A minibinder against an SRPBCC family protein

The starting design is a 94-residue minibinder that rests its first and third helices against an SRPBCC family protein from Alphaproteobacteria. All structures here are computed, and every statement about binding is a prediction drawn from a modeled interface, with nothing measured.

Target sequence: MTDQYAHICSTRVRCPVENIEEFLTSPQKLNQWAVGMGATVMREDGLIEGHSEATGKPIFARIDLDPVHHTIYYHLGDAPECLVPRIVIQIKSEDIVESGDGTNVISMTAWRQDTMTDERWNQLKTLHEKEIKEVRRLIVESQGY

Starting design: SELAEIFYAVYEAFFEARNSPGGPEQFKRKLRKYVRQIRRLYRNGGDNESARRLLRGFRNYFKYIFRRYPAKNKEEYLELLEEFFEEAEEIIEQ

Folding the sequences together gives this model.
């Protein structure tokens, strides 16, 4: 048993930071790696709507980018007016992690809501471990050199 | 939908064009192509509420996210994008 209140998973990829940011803020690509949201659609107000296959409930998302700190916020909620930044993806550039070969680190952080059961929290942690691997796989494939 | 696929292509066209030497002109040419595709899709259509809502959604999303990205000549790209959405809206409302 590890952290009960926050979870971090990470991966490494040789890809320019700006291209990682482009991928992570793409509404089309979100549908491919964010498997917990199912098929997504663009709403008239510019929010992204998906659905949890586990609960059948809608999930609403707003993606925000801080390009100075290479941070992507995913504001999520079960209603358009109730979005909170429960997921944060951060990119640590090669000069910070001292890779020397253009490799950057992508981390995903999530915070547990007090109302989550232990079972739901553990499922979410497992899901995010799968999602971060999918993000790496898709970025590597898109570089199709 | 076919309309959504066009807007996804607009997203990619911005990133392909930014910071390249002919960037804004390249983006403008691609946007003209996409306007023609939208015109073809709605040649025989009247008012389509579903398409209008989708257009407004992507317009709002792109306005929000593209302001965050650095780009040489960014205001020119934003102006071209606004012109694209105005033209697409006129086509869909006919």
């Amino acid at each position: 048993m590890t952290d009960q209140y926050a979870h971090i998973c990470s991966t490494r990829v040789r890809c320019p930071v700006e291209n990682i940011e482009e991928f992570l803020t793409s509404p089309q690509k979100l549908n491919q790696w964010a498997v917990g949201m199912g098929a997504t659609v663009m709403r008239e107000d510019g929010l992204i709507e998906g659905h949890s296959e586990a609960t059948g409930k809608p999930i609403f998302a707003r993606i925000d980018l801080d390009p100075v700190h290479h941070t992507i916020y995913y504001h999520l909620g079960d209603a358009p007016e109730c979005l909170v930044p429960r997921i944060v993806i951060q990119i640590k550039s090669e000069d910070i992690v001292e890779s020397g070969d253009g490799t950057n680190v992508i981390s995903m952080t999530a915070w547990r809501q007090d109302t989550m059961t232990d079972e739901r929290w553990n499922q979410l942690k497992t899901l995010h471990e799968k999602e971060i691997k999918e993000v790496r796989r898709l970025i590597v494939e898109s570089q199709g050199y | 939908s076919e309309l959504a696929e066009i807007f996804y292509a607009v997203y990619e066209a911005f990133f392909e064009a930014r910071n390249s030497p002919g960037g804004p002109e390249q983006f403008k040419r691609k946007l003209r192509k996409y306007v023609r595709q939208i015109r073809r899709l709605y040649r025989n259509g009247g008012d389509n509420e579903s398409a209008r809502r989708l257009l407004r959604g992507f317009r709002n999303y792109f306005k929000y996210i593209f302001r965050r990205y650095p780009a040489k000549n960014k205001e020119e790209y934003l102006e071209l994008l606004e012109e694209f959405f105005e033209e697409a809206e006129e086509i869909i409302e006919q």

The binder's first helix lies along the target's helical stretch from Glu22 to Gln28. Its third helix crosses the target's Met42, Glu44, Thr25 and Asp64, and the following loop reaches Glu21 and Leu65. Each trial mutates the working design, meaning the best so far.

What happens with R18K and F58Y? The binder's Arg18 grazes the target's Glu18, and its Phe58 packs against the target's Met42. The pair is predicted to weaken binding. Lys18 forms a salt bridge with Glu18, and Tyr58 adds contact with the target's Pro27 and Gln28, but the binder's Tyr11 loses hydrogen bonds to the target backbone. The added hydroxyl may unsettle that neighborhood.

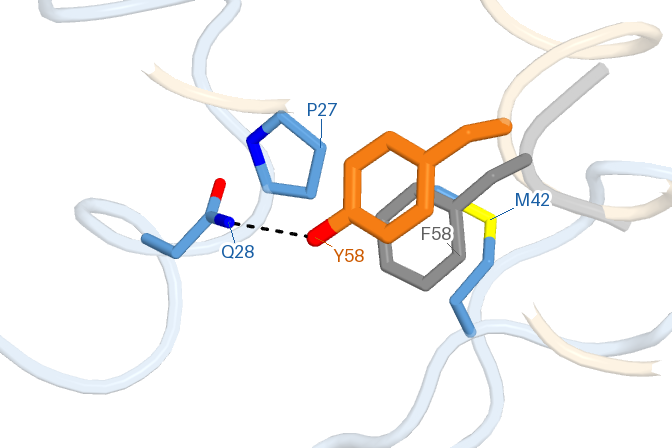
F58Y beside the target's Pro27, Gln28 and Met42, with the old side chain gray, the new one orange and target residues blue. In every panel, a dashed line is a polar contact in that particular model; some don't hold up in repeat predictions, and the text doesn't count them.

How does F58Y fare with Y69M? Phe58 rests on the target's Met42, while the loop residue Tyr69 packs against the target's Glu21, Thr25 and Leu65 and hydrogen-bonds to Thr25 and the backbone of Glu21 and Glu22. Predicted affinity is far lower. Tyr58 still meets Met42, but Met69 touches only Thr25 and Leu65. A flexible chain may cover this patch less well than a ring.

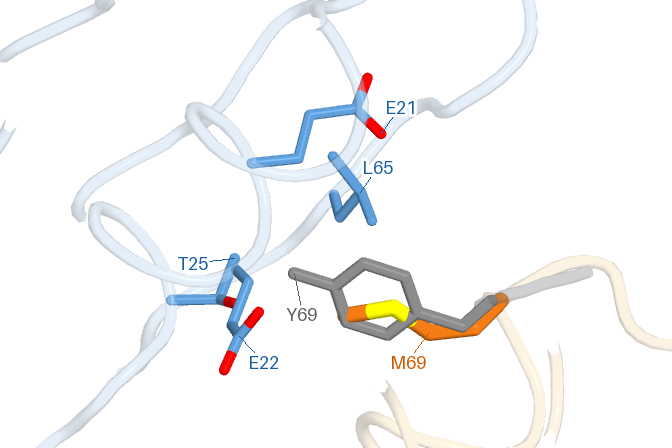
Y69M near the target's Glu21, Glu22, Thr25 and Leu65.

And if F15V, F58Y and Y69F come together? The binder's Phe15 lies against the target's Glu22, Phe58 against Met42, and Tyr69 between Glu21, Thr25 and Leu65. The result is a large predicted loss. Val15 and Tyr58 keep their partners, and Phe69 packs on Glu21 and Leu65 without hydrogen bonds. The binder's Tyr11 again loses bonds to the target backbone. Tyr58, common to every variant so far, is a suspect, though never tested alone.

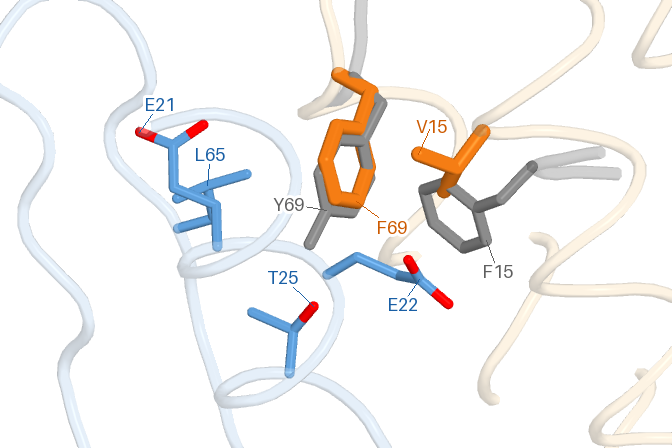
Y69F and F15V with the target's Glu21, Glu22, Thr25 and Leu65.

What do A4Q and R18K do? In the first helix, Ala4 has no steady target contact, and Arg18 only brushes the target's Glu18. They are predicted to improve binding, and this variant becomes the working design. Gln4 finds no steady partner either, while Lys18 again makes its salt bridge. That charge pairing is the likelier cause, which casts further suspicion on F58Y in the first trial.

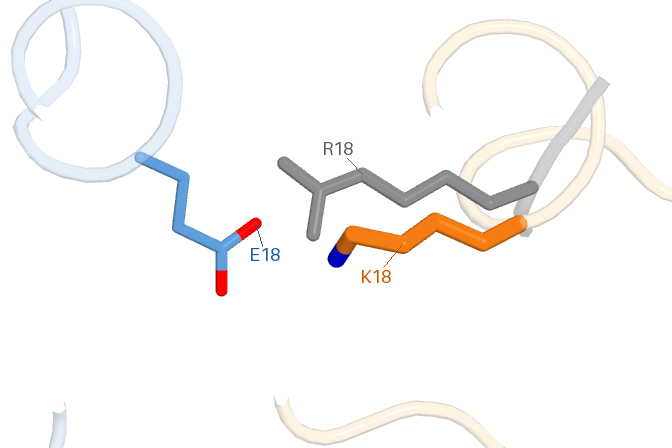
R18K opposite the target's Glu18.

What follows from Y11F, Y61M and P70Y? The binder's Tyr11 hydrogen-bonds to the target's Thr25 and nearby backbone, Tyr61 bonds to the Thr25 backbone and packs against Pro27 and Met42, and Pro70 touches the target's Pro67. These mutations are predicted to impair binding severely. No reliable placement emerges, so new contacts cannot be read. Removing both tyrosine hydroxyls plausibly undoes the anchoring around Thr25.

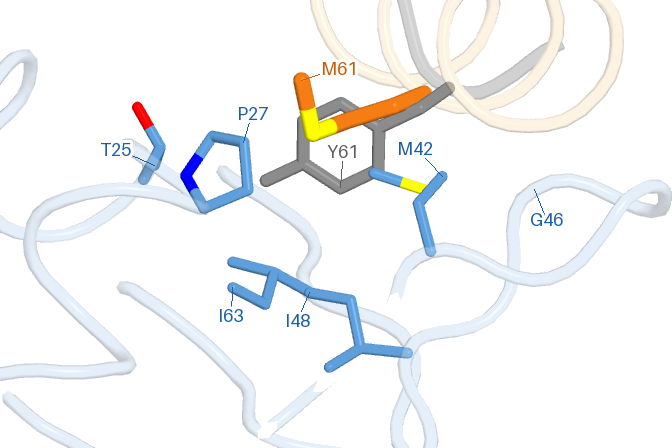
Y61M overlaid on the earlier design's pose, near the target's Thr25, Pro27 and Met42.

How about F15N, G57Y and Y64R? Phe15 covers the target's Glu22, Gly57 makes a backbone-to-backbone hydrogen bond with the target's Glu44, and Tyr64 packs against the target's Arg62 and Asp64. Predicted affinity falls sharply, and the binder's position becomes uncertain. Glycine lets backbones approach closely, so a ring there may not fit, although the other mutations also remove aromatic packing.

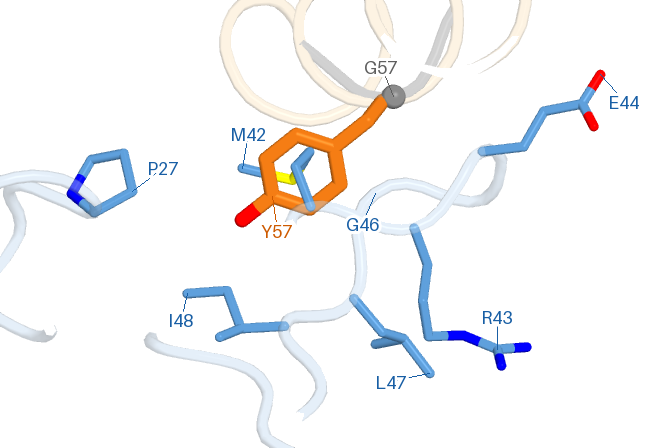
G57Y overlaid on the earlier design's pose, beside the target's Met42, Arg43, Glu44 and Gly46.

What comes of G57Q with Y61W? Gly57 meets the backbone of the target's Glu44, and Tyr61, a helical turn away, contacts the target's Thr25, Pro27 and Met42. The pair is predicted to weaken binding greatly, leaving no trustworthy model of the complex. Both replacements are larger, so crowding is a reasonable guess.

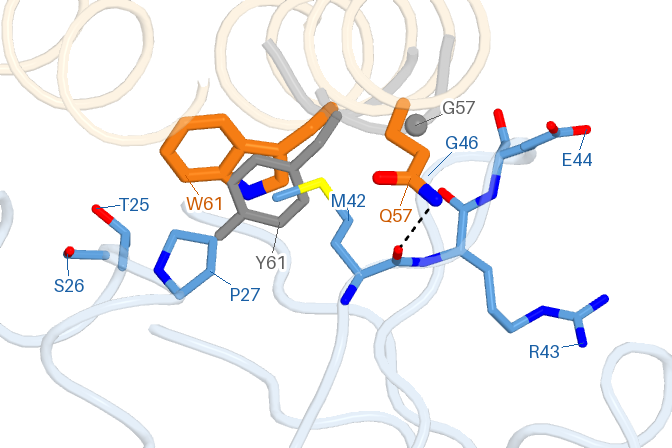
Y61W and G57Q near the target's Thr25, Pro27, Met42 and Glu44.

What is the effect of N19K and L54M? The binder's Asn19 has only glancing contact with the target's Glu18, as does Leu54 with the target's Met42. Predicted binding is about the same, so the working design stays. Lys19 forms a salt bridge with the target's Glu22 and a hydrogen bond with the target's own Asn19, while Met54 has no steady contact. Why the new bonds bring no gain is unclear.

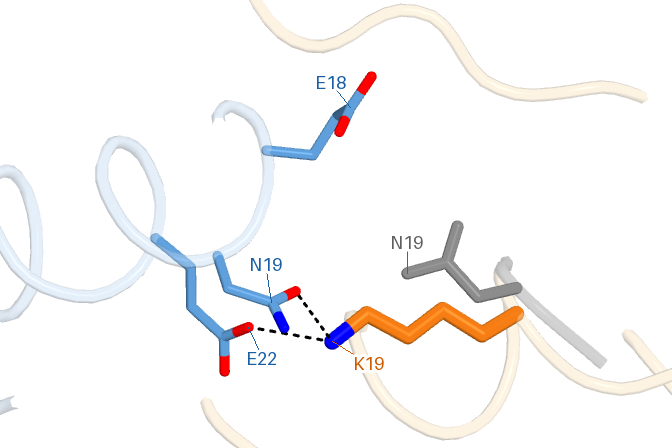
N19K with the target's Glu18, Asn19 and Glu22.

Where do R53S, N60H and I65K lead? Along the third helix, Arg53 lies against the target's Glu44, Asn60 bonds to the Glu44 backbone and touches Asp45, and Ile65 packs against the target's Thr25. There is a large predicted loss, with no dependable docking. Putting a charge in place of the nonpolar Ile65 could be costly, as could shortening Arg53.

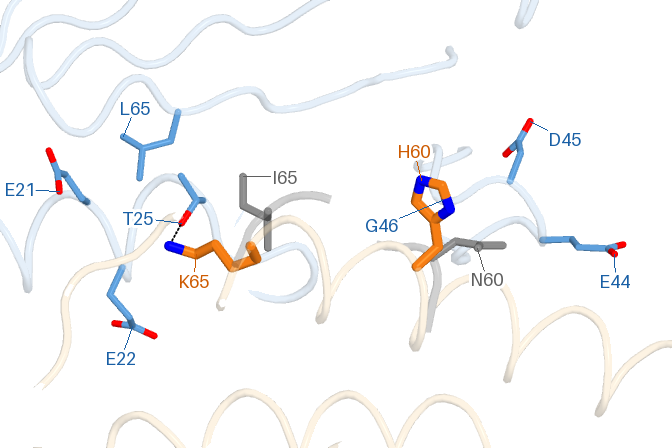
I65K and N60H near the target's Thr25, Glu44, Asp45 and Leu65.

What about E12D, K18L and G57D? The binder's Glu12 skims the target's Gln28, Lys18 pairs with the target's Glu18, and Gly57 bonds to the target's Glu44. Predicted affinity is much lower, and the arrangement of the complex is unresolved. Leucine cannot make the salt bridge, and aspartate probably brings both bulk and negative charge too near the target's Glu44 and Asp45.

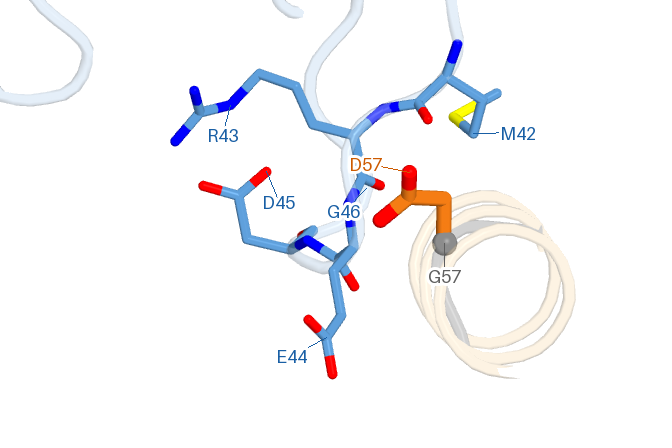
G57D overlaid on the earlier design's pose, beside the target's Met42, Glu44 and Asp45.

How does the interface respond to Y8T, R53K and Y64L? Tyr8 packs against the target's Pro27 and Gln28, Arg53 against Glu44, and Tyr64 against Arg62 and Asp64, with a hydrogen bond to Arg62. The set is predicted to impair binding. Lys53 keeps its contact, but Thr8 reaches only Gln28 and Leu64 only Arg62, while the binder's Tyr11 loses its bonds to the target backbone. The smaller side chains may support the interface less well than the rings.

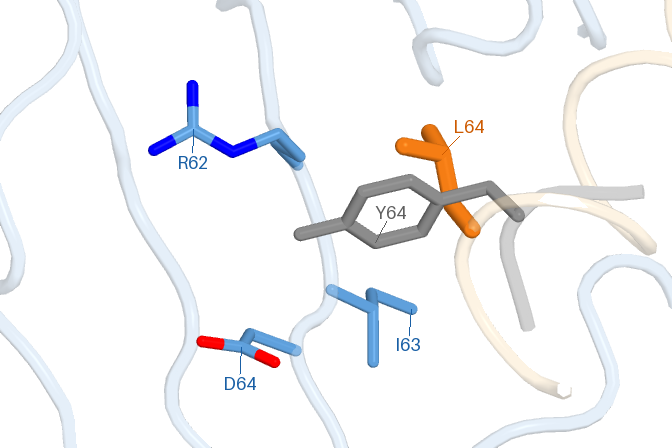
Y64L against the target's Arg62, Ile63 and Asp64.

What happens with Y61R, Y64W and Y69R? The binder's Tyr61 contacts the target's Thr25, Pro27 and Met42, Tyr64 contacts Arg62 and Asp64, and Tyr69 contacts Glu21, Glu22, Thr25 and Leu65. Predicted affinity drops steeply, and no convincing complex forms in the model. Despite the acidic residues nearby, arginine may be a poor substitute where rings cover nonpolar surface.

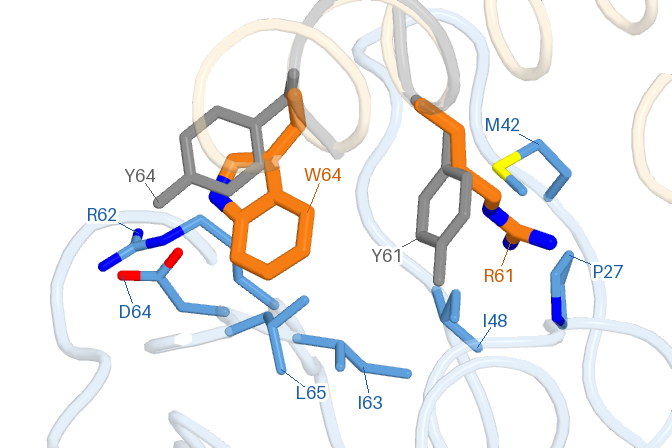
Y61R and Y64W overlaid on the earlier design's pose, near the target's Pro27, Met42, Arg62 and Asp64.

What do E5Q and N60R bring? The binder's Glu5 just reaches the target's Gln28, while Asn60 bonds to the backbone of the target's Glu44 and touches Asp45. Predicted binding is essentially unchanged, and neither mutation is kept. Gln5 and Arg60 reproduce the old contacts, which probably explains the tie, although the binder's Arg68 gains a hydrogen bond to the backbone of the target's Leu65.

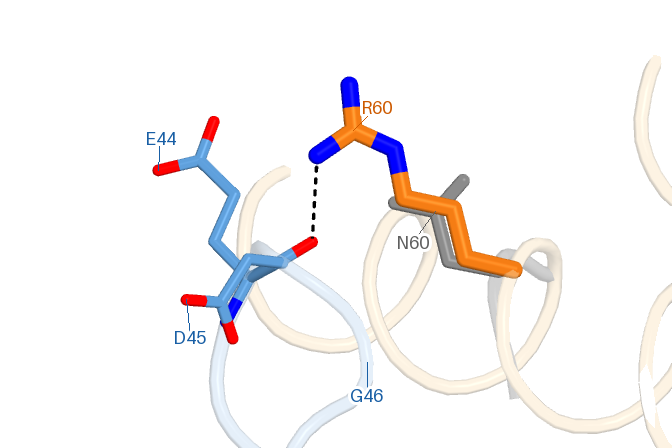
N60R beside the target's Glu44, Asp45 and Gly46.

How does N60R fare alongside Y69F and P70R? Asn60 contacts the target's Glu44 and Asp45, Tyr69 packs and hydrogen-bonds around the target's Glu21, and Pro70 rests on the target's Pro67. The combination is predicted to strengthen binding and becomes the working design. Arg60 keeps only the Asp45 contact. Phe69 packs against the target's Glu18, Glu21, Glu22 and Leu65, and Arg70 makes a backbone hydrogen bond with Glu18. The binder's Tyr64 and Arg68 gain bonds to the Leu65 backbone, though Arg68 loses its salt bridge with the target's Asp64. Since N60R made little difference before, a better-seated loop is the likely reason, with neither loop mutation isolated.

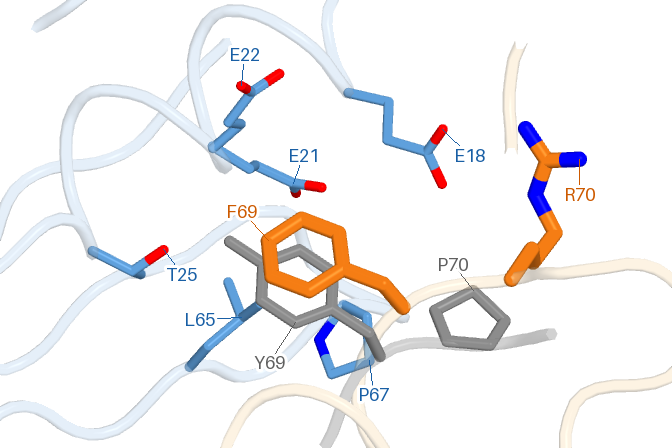
Y69F and P70R with the target's Glu18, Glu21, Glu22, Leu65 and Pro67.

What results from L54E, G57L and F58R? The binder's Leu54 grazes the target's Met42, Phe58 packs against it, and Gly57 bonds to the target's Glu44. A large predicted loss follows, with the binder's placement in doubt. Charges beside the nonpolar Met42 may be unfavorable, and leucine, like every replacement tried for Gly57, adds bulk where the backbones meet.

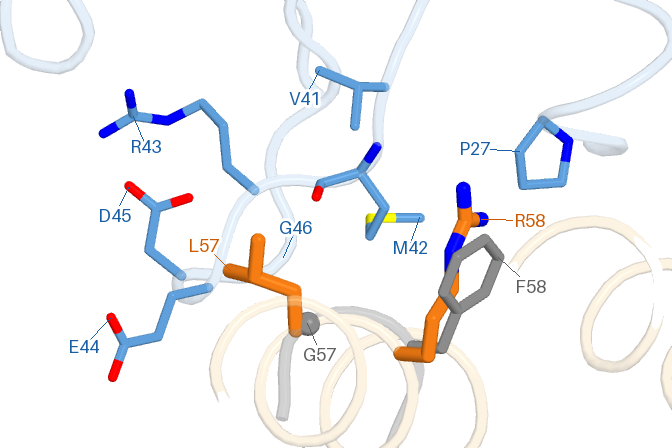
G57L and F58R overlaid on the earlier design's pose, near the target's Pro27, Met42 and Glu44.

And what of F15E with L54F? Phe15 lies against the target's Glu22, and Leu54 sits at the edge of the target's Met42. They are predicted to weaken binding greatly, and the model settles on no credible arrangement. Glu15 would trade ring packing for a like charge facing Glu22, while Phe54 may be too bulky for its place.

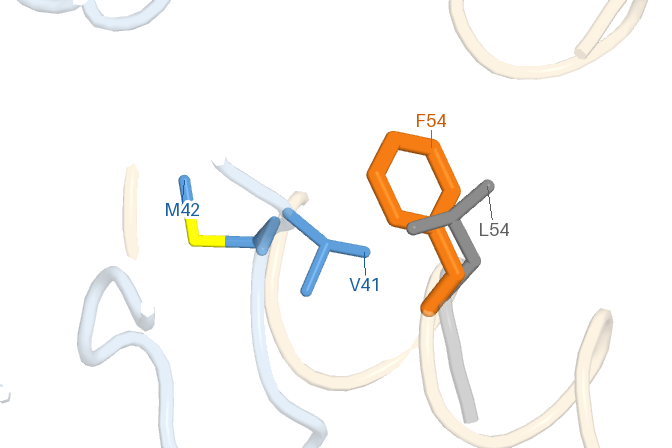
L54F overlaid on the earlier design's pose, near the target's Val41 and Met42.

The best design overall carries A4Q, R18K, N60R, Y69F and P70R. Its predicted affinity is far higher than that of the start, and its interface is modeled with confidence.

Final design: SELQEIFYAVYEAFFEAKNSPGGPEQFKRKLRKYVRQIRRLYRNGGDNESARRLLRGFRRYFKYIFRRFRAKNKEEYLELLEEFFEEAEEIIEQ

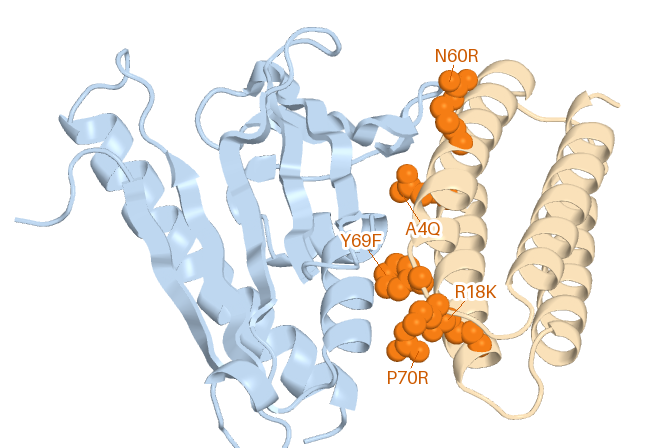
The final complex, with the target pale blue, the binder pale orange and side chains that differ from the start as orange spheres.

The predictions favor an aromatic center on the binder: Tyr11 and Tyr61 hydrogen-bonding around the target's Thr25, Tyr8 on Pro27, Phe15 on Glu22, Phe58 on Met42 and Tyr64 on Asp64. They also favor a nonpolar Ile65 against the target's Thr25, and Gly57 where the backbone meets the target's Glu44. Toward the target's acidic edges, the preferred design places Lys18 by Glu18, Arg53 and Arg56 by Glu44, and Arg60 by Asp45. Its loop pairs Phe69 with Arg70, so binder position 69 appears to need a ring more than a hydroxyl.

The predictions argue against any side chain at binder position 57, tyrosine or arginine at 58, acidic residues facing the target's glutamates, and trading the central rings for small or charged groups. Because these mutations were all tested in combination, each single preference remains an inference.